# Fitting an antibody to a charged face of a cupin domain

How does an antibody grip a surface that is mostly polar? On this cupin domain-containing protein from Actinomycetes, annotated as an (S)-ureidoglycine aminohydrolase, the site mixes acidic side chains, an arginine and several threonines with only small hydrophobic patches. Burying such groups costs them their water, so a binder has to offer something in return. All structures and binding changes here come from a computer model, and none was measured.

The target sequence is: MAFEILSGLDTRMPAAQPKPTSVDGQVESSVSIPGLRTGEVGLWECDEGTFTADRSTFAEVCYIIAGEAVIATDGASDDMAVSAGSLFVLPRGWRGTWTIREPVRKAFVLISDESPA

The starting antibody Fv is: VH: EVQLQESGPSLVKPSQTLSLTCSVTGDSIALQVLSWIRKFPGNKLEYMGYIKYDGDTGYHPSLKSRISITRDTSKNQYYLQLNSVTTEDTATYYCARRGLPYWGQGTSVTVSS VL: DIVLTQSPATLSVTPGDSVSLSCRASQSVSYALHWYQQKSHESPRLLIKYADKLESGIPSRFSGSGSGTDFTLSINSVETEDFGMYFCQQGRTELFTFGGGTKLEIK

Residues marked heavy or light belong to the antibody, numbered sequentially along each chain. Each variant is compared with the baseline, the best design up to that point.

## 1. What does reversing the charge at light 53 do?

Light K53E replaces a CDR-L2 lysine that forms salt bridges with target E68 and E102 and lies against the similarly charged R101. Predicted affinity falls sharply, and the model cannot place the antibody with confidence. Glutamate might suit R101, but it probably turns two attractions into repulsions.

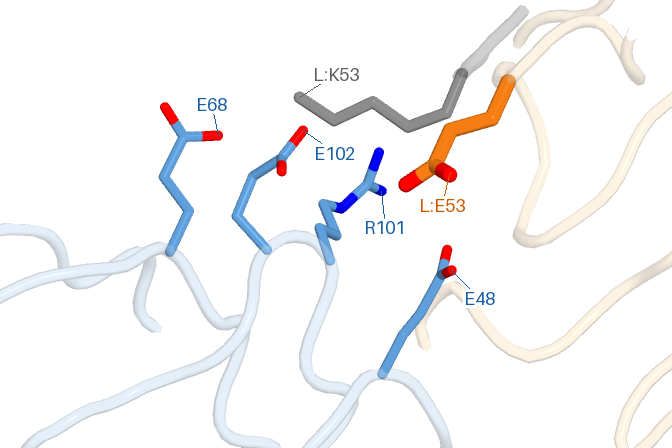
Light K53E near target E48, E68, R101 and E102, with the old side chain in gray, the new one in orange and target residues in blue. These views use one predicted model apiece and draw its polar contacts as dashes; only those that persist from model to model count as bonds in the text.

## 2. How does an acid fare at light 91?

Light G91D adds a side chain to a CDR-L3 glycine that only grazes target V23 and T50. Predicted affinity barely moves. The aspartate rests against target D24, where added contact may offset the repulsion between like charges.

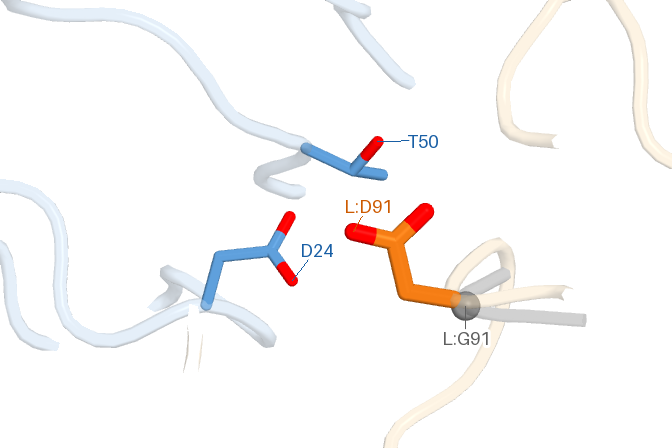
Light G91D beside target D24 and T50.

## 3. What happens with arginine at heavy 31?

Heavy L31R changes a CDR-H1 leucine that sits against target P18. The variant scores level with the baseline. Arginine gives up the proline contact and hydrogen bonds to the backbone of target A16, apparently an even trade.

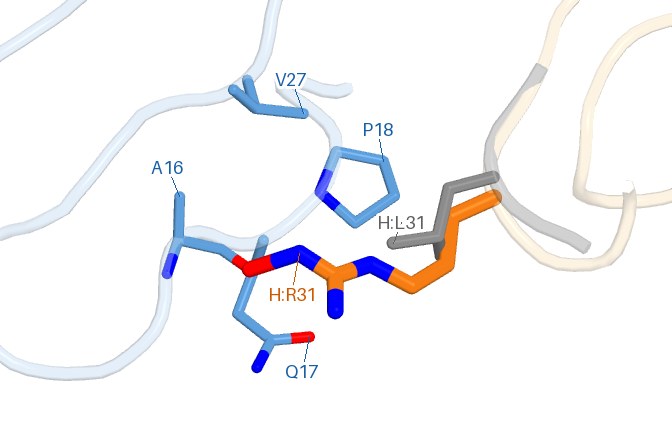
Heavy L31R with target A16, Q17, P18 and V27.

## 4. Does the hydroxyl of heavy Y53 matter?

Heavy Y53F removes it from a CDR-H2 ring that also leans on target P18. The computed effect is negligible. Phenylalanine keeps the contact, suggesting that the hydroxyl adds little.

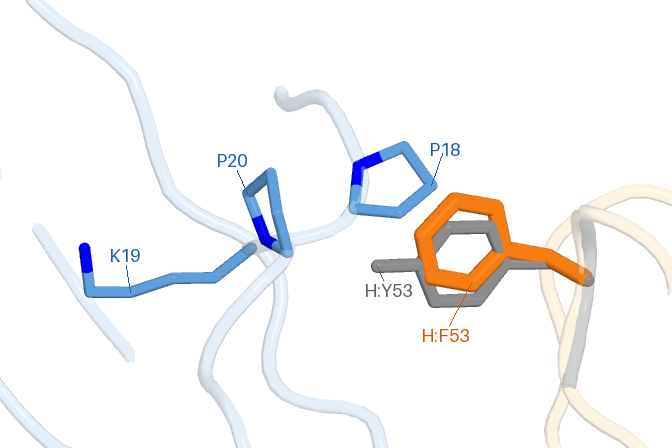
Heavy Y53F next to target P18, K19 and P20.

## 5. What about a hydrophobic side chain at light 91?

Light G91V returns to the glycine at the fringe of target V23 and T50. Predicted affinity stays about where it was. Valine only brushes those two residues and D24, probably burying too little surface to count.

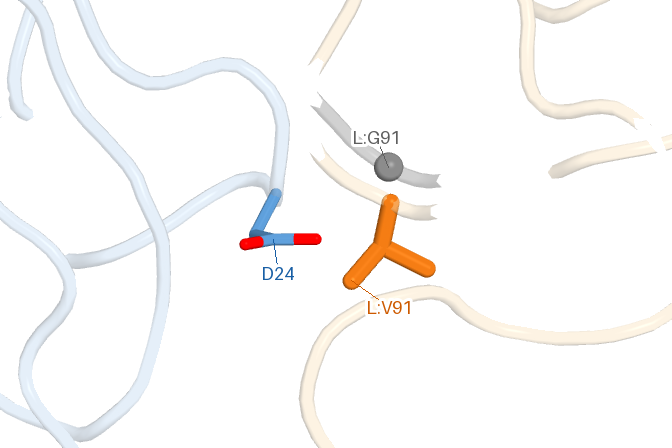
Light G91V beside target D24.

## 6. What does trimming heavy 31 do?

Heavy L31A cuts the leucine on target P18 back to a methyl group. The model sees essentially no difference in binding. Alanine hardly reaches the proline, so the leucine's contact seems to be worth little.

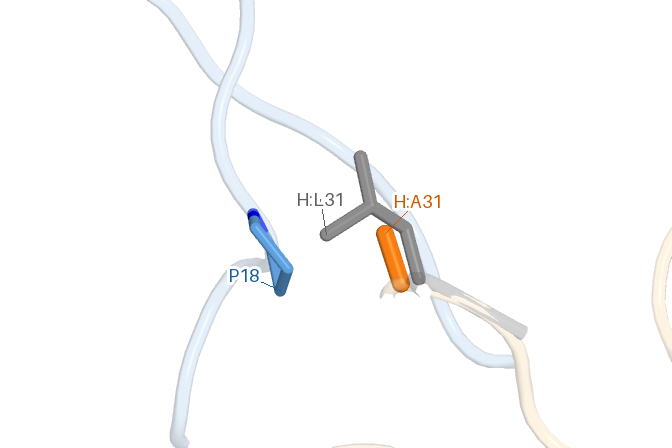
Heavy L31A facing target P18.

## 7. How does an aromatic ring fare at light 30?

Light S30Y replaces a CDR-L1 serine that hydrogen bonds to target D79. The mutation is computed to be strongly unfavorable, and no reliable binding arrangement emerges. Tyrosine holds its hydroxyl much farther from the backbone, so it may both miss the aspartate and crowd its neighbors.

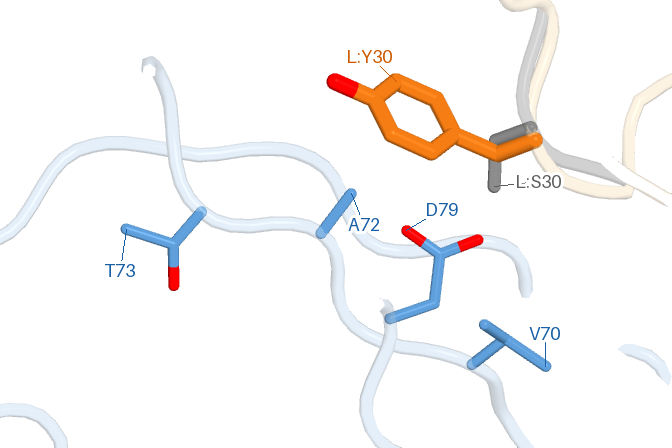
Light S30Y near target V70, A72, T73 and D79.

## 8. And an aromatic ring at light 92?

Light R92W exchanges a CDR-L3 arginine that lies against target T97. Predicted affinity rises substantially, and this variant becomes the baseline. Tryptophan covers target T50 and A72 as well as T97. Their methyl groups likely suit a broad, rigid ring better than a flexible, charged side chain that had no salt bridge.

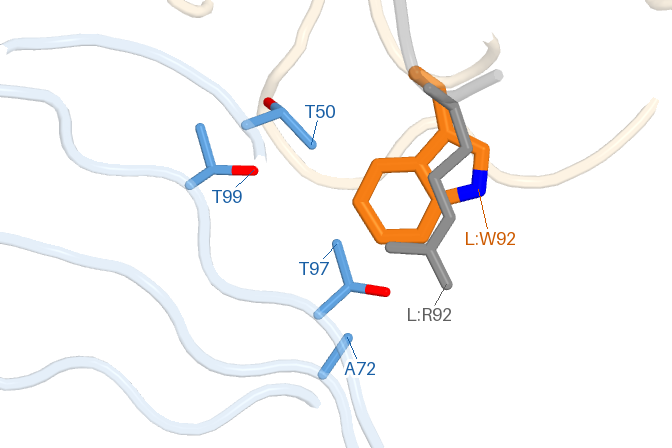
Light R92W with target T50, A72, T97 and T99.

## 9. What does threonine do at light 32?

Light A32T enlarges a CDR-L1 alanine in faint contact with target T50 and T99. The variant scores far below the baseline. Yet the threonine hydrogen bonds to T99, and heavy K52 gains a bond to the backbone of target S22. These contacts do not explain the loss, though the space may be too tight for a larger residue.

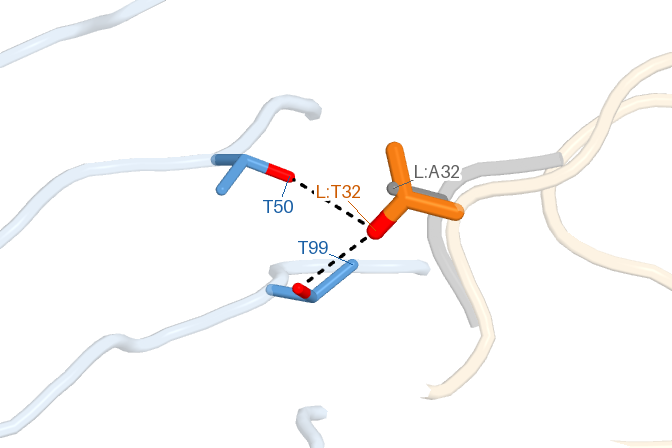
Light A32T opposite target T50 and T99.

## 10. How does valine compare at heavy 31?

Heavy L31V shortens the leucine touching target P18. Predicted affinity holds steady. Valine retains that contact, and a backbone hydrogen bond appears between heavy G99 and target D24. With arginine and alanine also neutral, this position looks permissive.

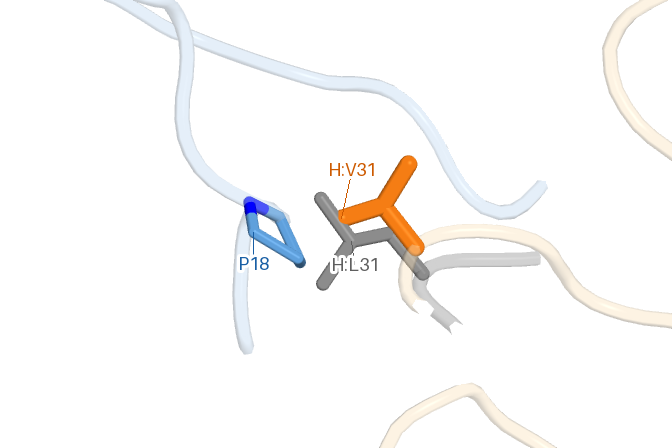
Heavy L31V facing target P18.

## 11. What does proline do at light 32?

Light A32P puts a ring in place of the alanine near target T50 and T99. Predicted affinity decreases steeply. Proline presses on T99, while light Y31 shifts from target R101 to D79, light Y50 loses target E48, and light K53 is no longer near R101's charge. As with threonine, extra bulk may be the trouble, here compounded by a constrained backbone.

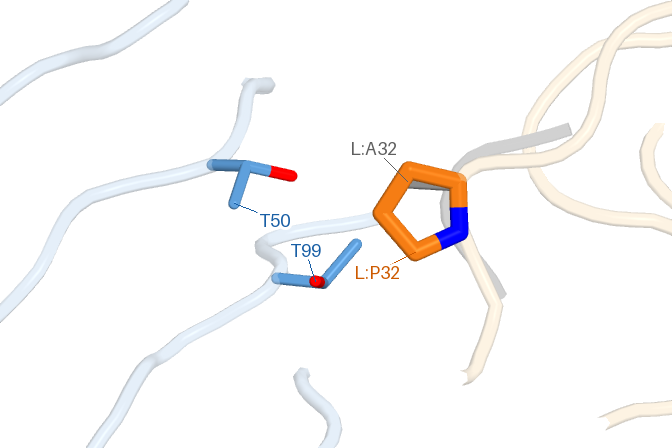
Light A32P opposite target T50 and T99.

## 12. What if proline goes in at light 50?

Light Y50P replaces a CDR-L2 tyrosine that touches target E48, G49, T99 and R101. Its side chain hydrogen bonds to the G49 backbone, and its own backbone bonds to R101. The variant scores well below the baseline.

Proline still touches T99 and R101 but makes neither bond. Light K49 and K53 find new salt bridges to target D24 and E48, respectively, while heavy V33, heavy R98 and light Y31 lose packing contacts. The missing hydrogen bonds and wider rearrangement probably outweigh the gains.

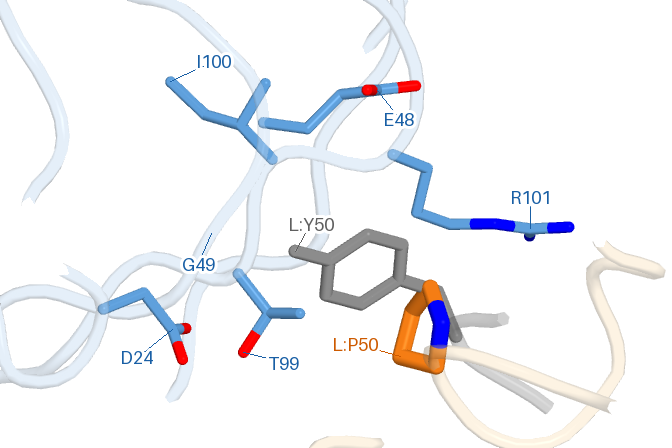
Light Y50P among target D24, E48, G49, T99, I100 and R101.

## 13. How do arginine and lysine compare at heavy 98?

Heavy R98K changes a CDR-H3 arginine that hydrogen bonds to the backbone of target V23 and rests on D24. Predicted affinity increases, so the mutation joins light R92W in the baseline.

Lysine keeps the V23 bond and drops the packing against D24, whose backbone now bonds to that of heavy G99. The slimmer side chain may let the loops settle together. That backbone bond also appeared with heavy L31V to no benefit, so it is unlikely to be the whole explanation.

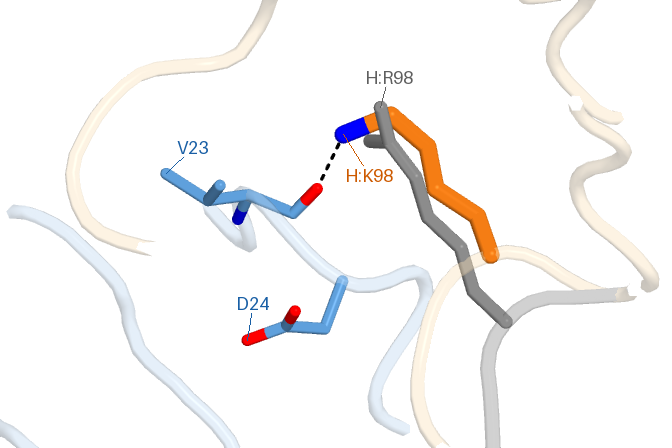
Heavy R98K beside target V23 and D24.

## 14. What does an acid do at light 50?

Light Y50D replaces the tyrosine spanning target E48, G49, T99 and R101. Predicted affinity falls a long way, and the model leaves the complex's geometry uncertain. Although R101 is nearby, aspartate may be too short to rebuild the contacts, and E48 could repel it.

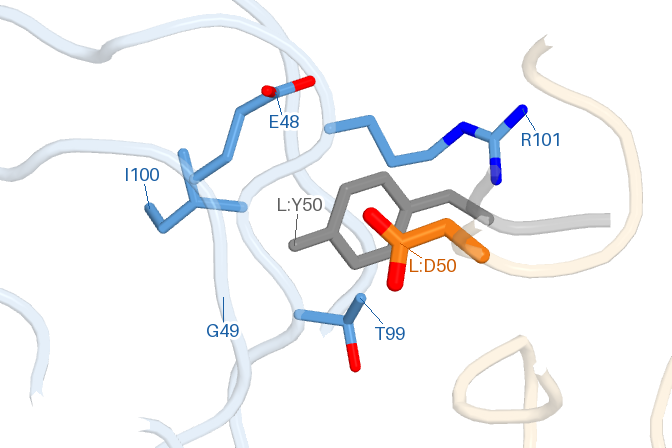
Light Y50D near target E48, G49, T99, I100 and R101.

## 15. What about an amide at light 50?

Light Y50Q swaps the same tyrosine, with its hydrogen bonds to target G49 and R101, for glutamine. The variant scores on a par with the baseline and is not carried forward.

Glutamine touches T99 and R101, keeps the backbone bond to R101, and adds side-chain bonds to R101 and the I100 backbone. Light K53 trades target E68 for E48, and the heavy G99 bond to target D24 disappears. The new polar contacts seem to make up for the missing ring.

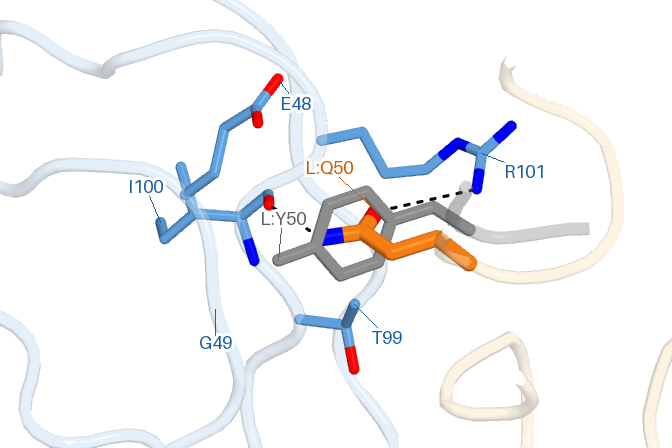
Light Y50Q near target E48, G49, T99, I100 and R101.

## What does this target want from a binder?

The best design carries light R92W and heavy R98K. It scores far above the starting antibody, and its interface is predicted with confidence.

Its sequence is: VH: EVQLQESGPSLVKPSQTLSLTCSVTGDSIALQVLSWIRKFPGNKLEYMGYIKYDGDTGYHPSLKSRISITRDTSKNQYYLQLNSVTTEDTATYYCARKGLPYWGQGTSVTVSS VL: DIVLTQSPATLSVTPGDSVSLSCRASQSVSYALHWYQQKSHESPRLLIKYADKLESGIPSRFSGSGSGTDFTLSINSVETEDFGMYFCQQGWTELFTFGGGTKLEIK

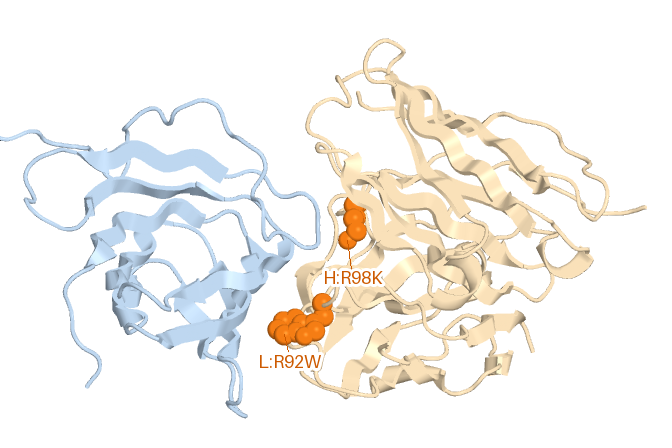
The final complex, with the target in pale blue, the binder in pale orange and the mutated side chains as orange spheres.

The predictions favor a large aromatic at light 92, over target T50 and T97, and lysine over arginine at heavy 98, beside the V23 backbone. They also favor keeping lysine at light 53, facing target E68 and E102. Light 50 appears to need an uncharged residue with reach and hydrogen-bonding ability, as tyrosine and glutamine both have. Light K49 and D52 form salt bridges with target E48 and R101, though neither was varied.

Small side chains are preferred in two places: serine at light 30 for target D79, and alanine at light 32 near T99. Heavy 31, heavy 53 and light 91 tolerate the mutations tried without a predicted gain. The model argues against acids at light 50 or 53, proline at light 32 or 50, and added bulk at light 30 or 32, even when it brings a new hydrogen bond.